Scientist: The target is prophage MuMc02 baseplate assembly protein V from Megasphaera, possibly just one domain of it: MATDIYKVLARCIRVGRVSSVDTANASARVTFPDHDDIVSAPLKVLMRGCKSAKDFWMPAVDDQVLCLFIADSGGKGSGAGYVLGTIYSTVDTPPGGGSRVLNVPDDLVINCGSLKVNAGGGDVTVNGISLVSHVHGGVSSGGSNTGKPQ

The starting nanobody is: QVQLVESGGGLVQAGGSLRLSCAVSGRTSRVYAVGWFRQAPGKEREFVAGIERTDDDTYVADSAKGRFTISRDNAKNSVYLQMDSLKPEDTALYYCAAEVYITPGGFEAESDYNYWGQGTQVTVSS

Folding the sequences together gives this model.
């Protein structure tokens, strides 16, 4: 009676785990609990920017991911499948607290025309050294500026 | 590394029945779904019915709905197409095929099937 609608929903929106990643093609293969011996076709990973304004990020193997499957309703094509993002769980727990956290184990590369940080009375620190309040030793007071930071 | 062999084709009178079998061998644990396709002379190959290996999800094309039933026997690694109320327009070469990845195309997308049998002829006389 309503079997077709439940089949459609179950096939379109799924949570699974990343089995493998292909960084060059920005795709991942995913396993799902209802078919634990079988991997997906390559699913394209959703990005927030792909053309000149690129925003590149890939899930890791064993990440829990939300997937969207879109069938080709008008043709003989196989449709398209996407990874929409990763989901924290009881195993992969969030960092906690109230801060917005970007934790990048490898390099973070930021290419931009300028980088402005409005810290609202706060600071930028690198390994405990303050951008706003660091000092230079070995100098006396005078009318001149020091050299540039190094 | 999946092989499929069809059997059960033949000549039958209109209104009659046939049961096609698809024996699946090789790395059968990798099979997500098995589908039946057919190709009549002068026509493009079309989807008939499909079934998941581990679940009872089935799909039967509109042209065969109510007349054809797809089923499986996992102990024999076999999939069956029961064809009832056969019509002359069902005359075709019938193929089974295996899909080994979970894809968005459902059961009907021919390009999602990775391994194909050689086919078995079904002829329905008027």
């Amino acid at each position: 009676m309503a079997t077709d609608i439940y089949k459609v929903l179950a096939r379109c929106i799924r949570v699974g785990r990343v089995s493998s990643v292909d960084t060059a093609n920005a795709s991942a293969r995913v396993t799902f609990p209802d078919h634990d011996d079988i991997v997906s076709a390559p699913l394209k990973v959703l990005m927030r920017g792909c053309k000149s304004a690129k925003d590149f990020w890939m899930p890791a193997v064993d990440d829990q991911v939300l997937c969207l499957f879109i069938a080709d309703s008008g043709g003989k094509g196989s449709g398209a499948g996407y990874v929409l993002g990763t989901i924290y769980s009881t195993v992969d727990t969030p960092p906690g607290g109230g801060s917005r956290v970007l934790n990048v184990p490898d390099d973070l590369v930021i290419n931009c025309g300028s980088l402005k940080v409005n810290a609202g009375g706060g600071d930028v620190t690198v390994n405990g050294i303050s951008l706003v309040s660091h000092v230079h030793g070995g100098v006396s007071s005078g009318g001149s500026n020091t050299g540039k930071p190094q | 590394q999946v092989q499929l062999v069809e059997s059960g084709g033949g000549l039958v009178q209109a209104g009659g029945s046939l049961r096609l079998s698809c024996a699946v061998s090789g790395r059968t644990s990798r099979v997500y779904a098995v589908g039946w396709f057919r190709q009549a002379p002068g026509k493009e190959r079309e989807f008939v019915a499909g079934i998941e290996r581990t679940d009872d999800d089935t799909y039967v094309a509109d042209s065969a709905k109510g007349r054809f039933t797809i089923s499986r026997d996992n102990a024999k690694n076999s999939v069956y197409l029961q064809m009832d109320s056969l019509k002359p327009e069902d005359t075709a070469l019938y193929y089974c095929a295996a899909e080994v990845y979970i894809t968005p195309g459902g059961f009907e997308a021919e390009s999602d099937y990775n391994y194909w049998g050689q086919g078995t002829q079904v002829t329905v006389s008027s």

Colleague: All structures here, and all verdicts on binding, are computed rather than measured.

Scientist: In round one, does the binder's Asp57Tyr variant retain, exceed or fall short of the starting design's binding?

Colleague: It's predicted to roughly retain it, so the start remains the baseline. In CDR2, Asp57 rests against target Lys7, while tyrosine lies against Val8 and Arg11 instead. The exchange seems to be about even.

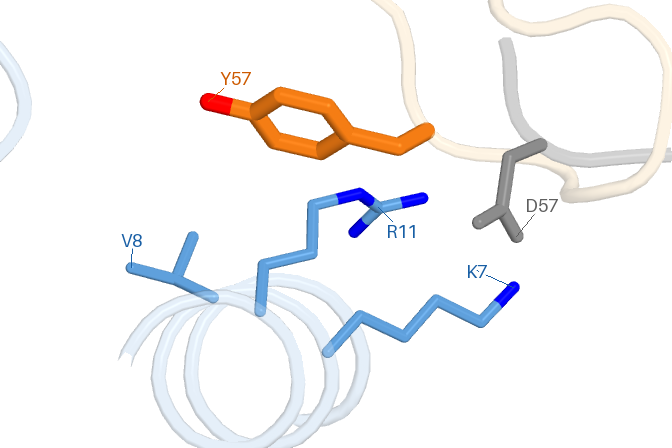
Asp57Tyr beside target Lys7, Val8 and Arg11, with the old side chain gray, the new one orange and target residues blue. Only one of the repeated predictions is pictured each time, with dashes for its possible hydrogen bonds; the text follows the consensus of the predictions, so the two can differ.

Scientist: Ile102Thr/Ser111Tyr/Asp112Ser, all in CDR3: keep or toss?

Colleague: Toss; predicted binding is far worse, with no reliable pose. Binder Ile102 nestles among target Phe32, His35, Ile38, Ser40 and Phe69, and the smaller, polar threonine probably suits that largely hydrophobic patch poorly. But Asp112 hydrogen-bonds to target Ser78, and Ser111 grazes the same loop, so the blame can't be assigned.

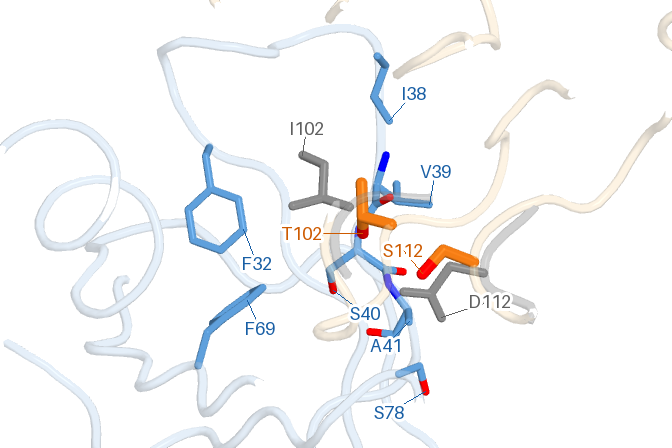
Ile102Thr/Asp112Ser overlaid on the earlier pose, near target Phe32, Ile38, Phe69 and Ser78.

Scientist: What does Tyr32Glu, in CDR1, do to binding?

Colleague: Predicted binding becomes far weaker. The tyrosine hydrogen-bonds to target Arg11 and leans on His35 and Ile38, whereas the variant can't be placed with confidence. Glutamate might look like a partner for arginine, but it probably can't replace the ring's packing.

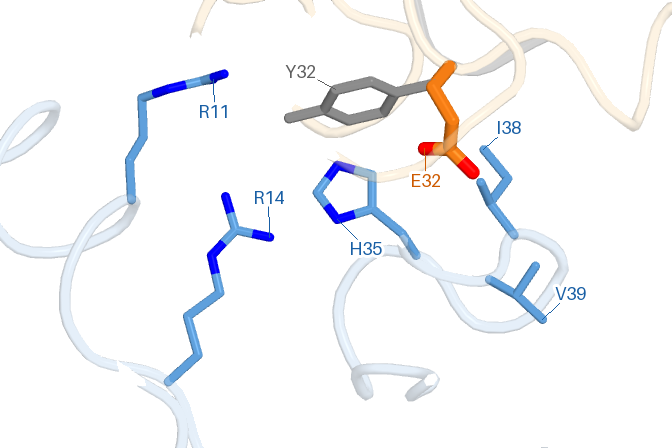
Tyr32Glu overlaid on the earlier pose, near target Arg11, His35 and Ile38.

Scientist: Does Val31Ile/Pro104Phe/Gly105Phe match, exceed or fall short of the baseline?

Colleague: It exceeds it in predicted binding and becomes the new baseline. In CDR3, Pro104 touches target Phe69, Gly79 and Ala80, while Phe104 reaches Arg11, Arg14, Phe32, His35 and Phe69. Binder Gly105 offers a backbone hydrogen bond to target Ser78, while Phe105 covers Val8, Arg11 and Cys12 on the target's helix and Phe69, Ile70 and Ala71 on a strand.

The rings plausibly bury hydrophobic surface that the small residues leave open. Binder position 31, in CDR1, only brushes target Ile38 either way, though no swap is tested alone.

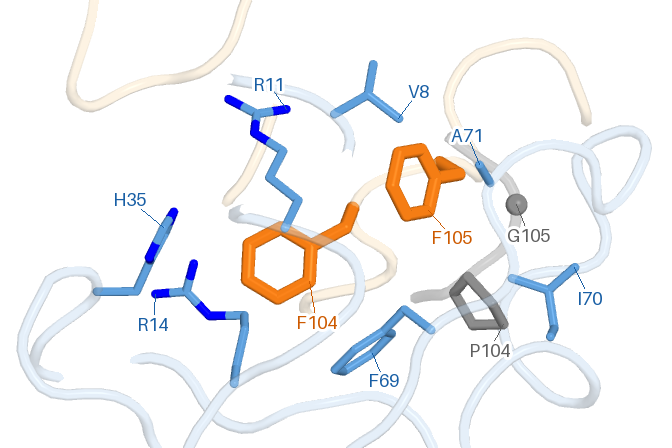
Pro104Phe/Gly105Phe near target Val8, Arg11, Arg14, His35 and Phe69, with the old binder overlaid on the new pose.

Scientist: Asp57Phe: keep or toss, binding-wise?

Colleague: Keep; modelled binding improves, and this is now the baseline. On the previous baseline, Asp57 forms salt bridges with target Lys7 and Arg11. Phenylalanine trades them for packing against Thr3, Lys7, Val8 and Arg11. Lysine and arginine have long hydrocarbon stems, and covering those and the valine may be worth more than pairing charges. Tyrosine brings no gain in round one, which could reflect its hydroxyl or the different CDR3.

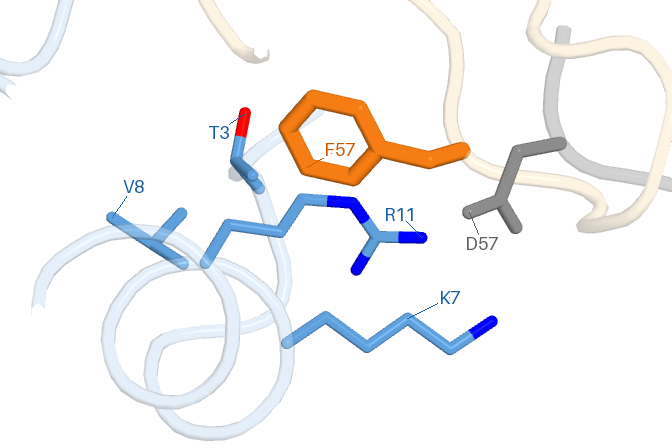
Asp57Phe beside target Thr3, Lys7, Val8 and Arg11.

Scientist: What consequence does Ile31Tyr/Phe104Gln/Asp112Lys have?

Colleague: Binding is expected to be much weaker, and no trustworthy pose emerges. Binder Ile31 and Asp112 only skim the target, while Phe104 sits against its Phe32, Phe69 and their neighbours. Exchanging that ring for a polar amide is the obvious suspect, but the other swaps may contribute.

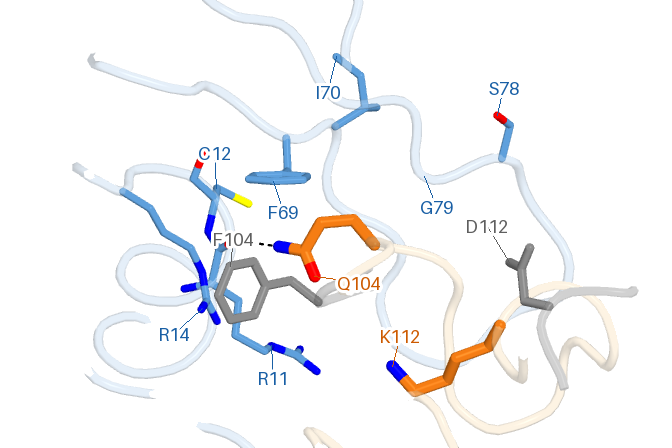
Phe104Gln/Asp112Lys near target Arg11, Arg14, Phe69 and Ser78.

Scientist: Does Tyr32Phe/Asp55Trp/Phe105Ile retain, beat or trail the baseline's binding?

Colleague: It trails far behind in the predictions, without a dependable pose. The binder loses the hydroxyl of Tyr32, the CDR2 charge that pairs Asp55 with target Lys7 and Arg11, and the Phe105 ring between the target's helix and strand. Isoleucine is hydrophobic but may not span that gap. These effects can't be separated.

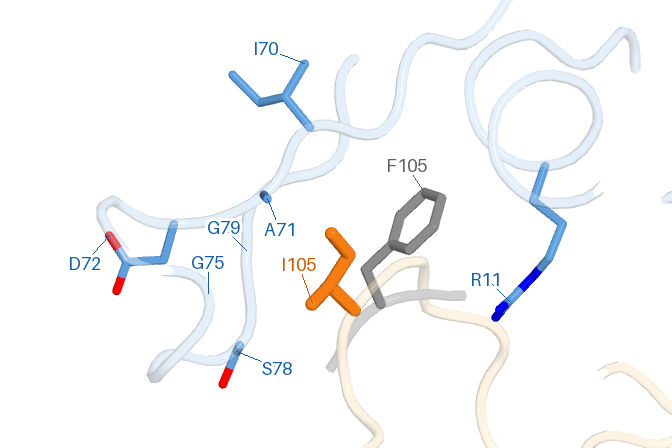
Phe105Ile near target Arg11, Ile70 and Ala71.

Scientist: And Phe105Asp alone, keep or toss?

Colleague: Toss; computed binding worsens sharply, and the binder's placement is uncertain. Target Arg11 is nearby, but so are Val8, Cys12, Phe69 and Ile70. A short carboxylate would presumably lose the ring's packing and be costly to strip of water among those nonpolar groups.

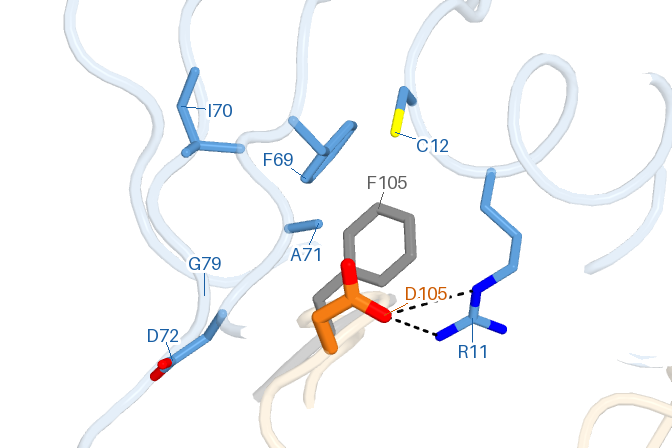
Phe105Asp near target Arg11, Cys12, Phe69 and Ile70.

Scientist: How does Phe105Tyr affect binding?

Colleague: It's predicted to weaken, though less drastically than with aspartate. Tyrosine keeps phenylalanine's packing partners and adds hydrogen bonds to the backbones of target Val8 and Gly77, while binder Glu108 loses touch with target Gly75. Those contacts don't readily explain the drop. Perhaps burying the hydroxyl costs more than the new bonds repay.

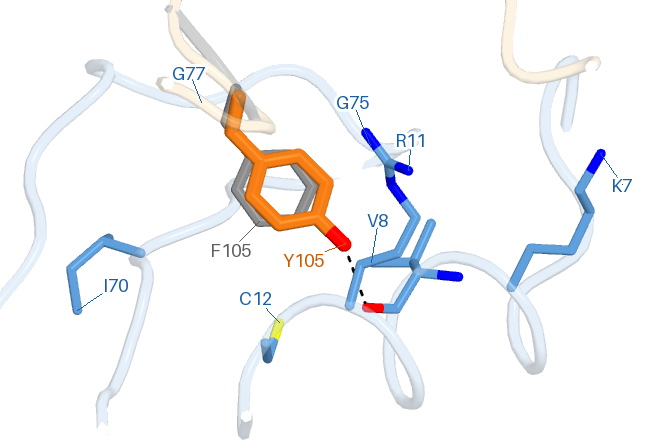
Phe105Tyr near target Val8, Arg11, Cys12 and Gly77.

Scientist: Does Phe107Trp hold, exceed or fall short of the baseline's binding?

Colleague: It's predicted to exceed it, so the swap joins the baseline. In CDR3, Phe107 has no lasting contact with the target, whereas tryptophan reaches Lys76 in a target loop. The larger ring likely gives the lysine's stem a surface to rest on. Elsewhere, binder Arg53 gains a salt bridge to target Asp36 and some packing is lost, so the effect may not be purely local.

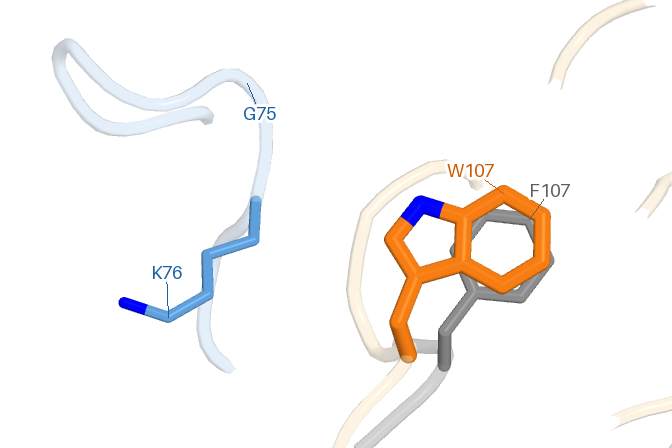
Phe107Trp beside target Gly75 and Lys76.

Scientist: Next door, Glu108Val: keep or toss?

Colleague: Toss; predicted binding is much worse. Glu108 lies against target Lys76, but valine hardly reaches that loop. The pose shifts, breaking binder Arg53's salt bridge and drawing Phe104 away from target Arg14 and Phe32. A long acidic side chain beside the lysine may help hold the binder's orientation.

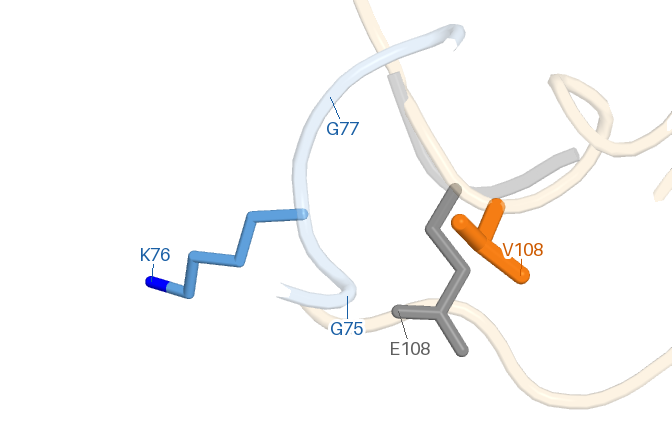
Glu108Val beside target Gly75, Lys76 and Gly77.

Scientist: What follows from Phe57Gln?

Colleague: Modelled binding becomes far weaker. The ring covers target Lys7, Val8 and Arg11, while glutamine merely grazes Arg11. Binder Arg53 also loses target Asp36, and Phe105 loses target Ile70. This supports the idea that the helix favors a broad nonpolar face here.

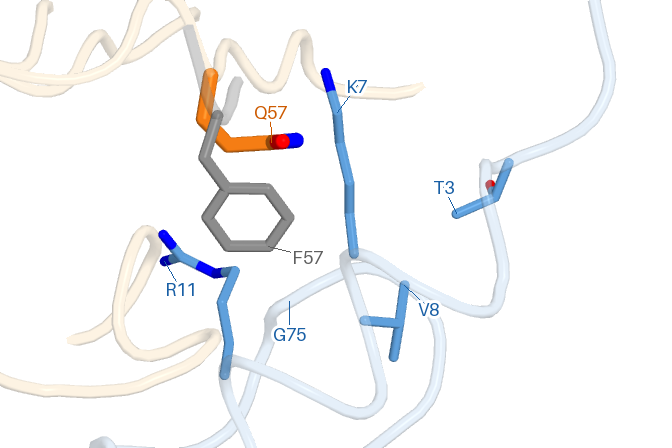
Phe57Gln near target Lys7, Val8 and Arg11.

Scientist: Does Ile31Gln match, surpass or fall short of the baseline?

Colleague: It falls far short in predicted binding, with no convincing pose. Ile31 makes only glancing contact with target Ile38, so the contacts don't explain this. A nonpolar residue might support the shape of the binder's loops, but that's conjecture.

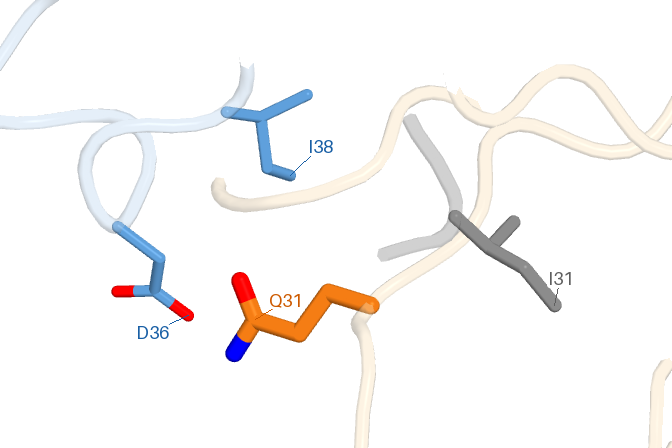
Ile31Gln overlaid on the earlier pose, near target Asp36 and Ile38.

Scientist: Thr54Asp/Asp55Thr/Phe57Asp, all in CDR2: keep or toss?

Colleague: Toss; binding is expected to worsen greatly, and the pose is unresolved. Thr54 touches target Asp36, so an aspartate there could be repelled. The swaps also remove Asp55's salt bridge to target Arg11 and the Phe57 ring on the target's helix. Any of these could matter.

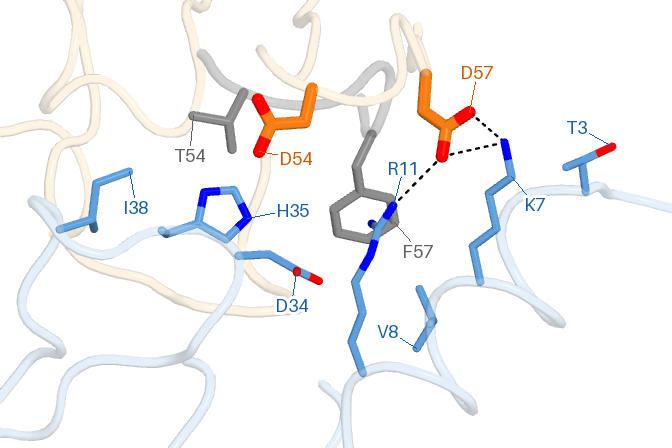
Thr54Asp/Phe57Asp near target Lys7, Val8, Arg11 and His35.

Scientist: What does Thr54Leu/Thr103Ser/Phe105Lys mean for binding?

Colleague: It's computed to be far weaker. Leu54 keeps target Asp36 and adds His35, while Ser103 loses threonine's faint contacts. Lys105 rests only on target Gly79, abandoning the helix and strand that phenylalanine covers. The pose shifts, bringing CDR1 against target Asp37. A charge at binder position 105 again looks unsuitable, though this round doesn't isolate it.

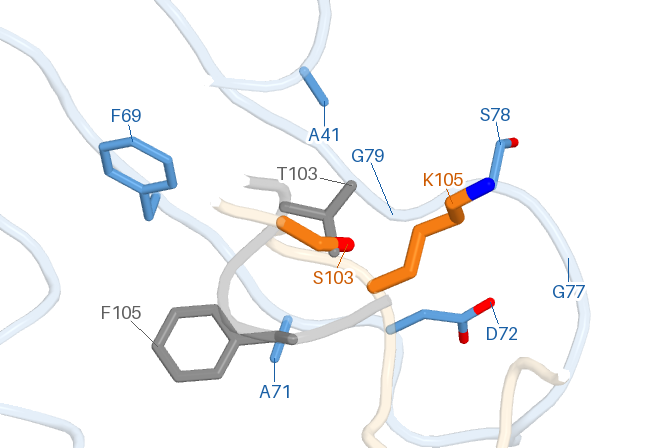
Thr103Ser/Phe105Lys near target Ala41, Phe69, Ala71 and Gly79.

Scientist: Which design is best overall?

Colleague: The one carrying Val31Ile/Asp57Phe/Pro104Phe/Gly105Phe/Phe107Trp. Its predicted binding is far better than the start's, and its interface is modelled with confidence: QVQLVESGGGLVQAGGSLRLSCAVSGRTSRIYAVGWFRQAPGKEREFVAGIERTDDFTYVADSAKGRFTISRDNAKNSVYLQMDSLKPEDTALYYCAAEVYITFFGWEAESDYNYWGQGTQVTVSS

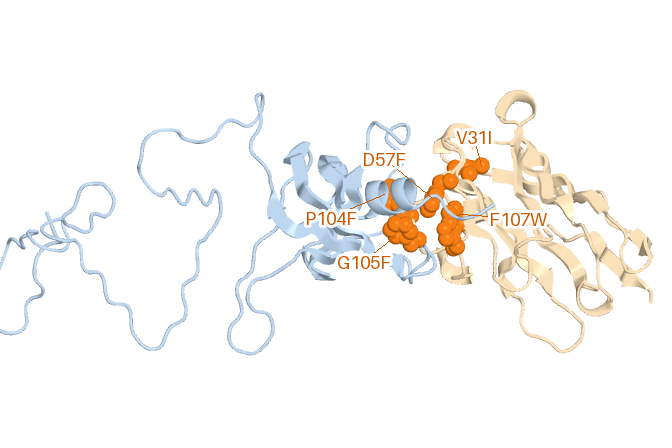
The final complex, with the target pale blue, the binder pale orange and side chains that differ from the start as orange spheres.

Scientist: So what does this target want from a binder?

Colleague: The predictions favor a hydrophobic CDR3 core. Binder Phe104 and Phe105 cover the surface around target Arg11 and Phe69. Ile102 packs beside target Ile38 and makes backbone hydrogen bonds with Val39 and Ala41, with binder Tyr101 alongside. They also favor phenylalanine at binder position 57 against the target's helix, and tryptophan at 107 with glutamate at 108 against target Lys76.

Around that core, binder Glu52 and Asp55 pair with target Arg11, and binder Arg53 with target Asp36, though none is tested alone. The predictions argue against a charge or even an added hydroxyl at binder position 105, glutamine at 31 or 57, glutamate at 32 and valine at 108.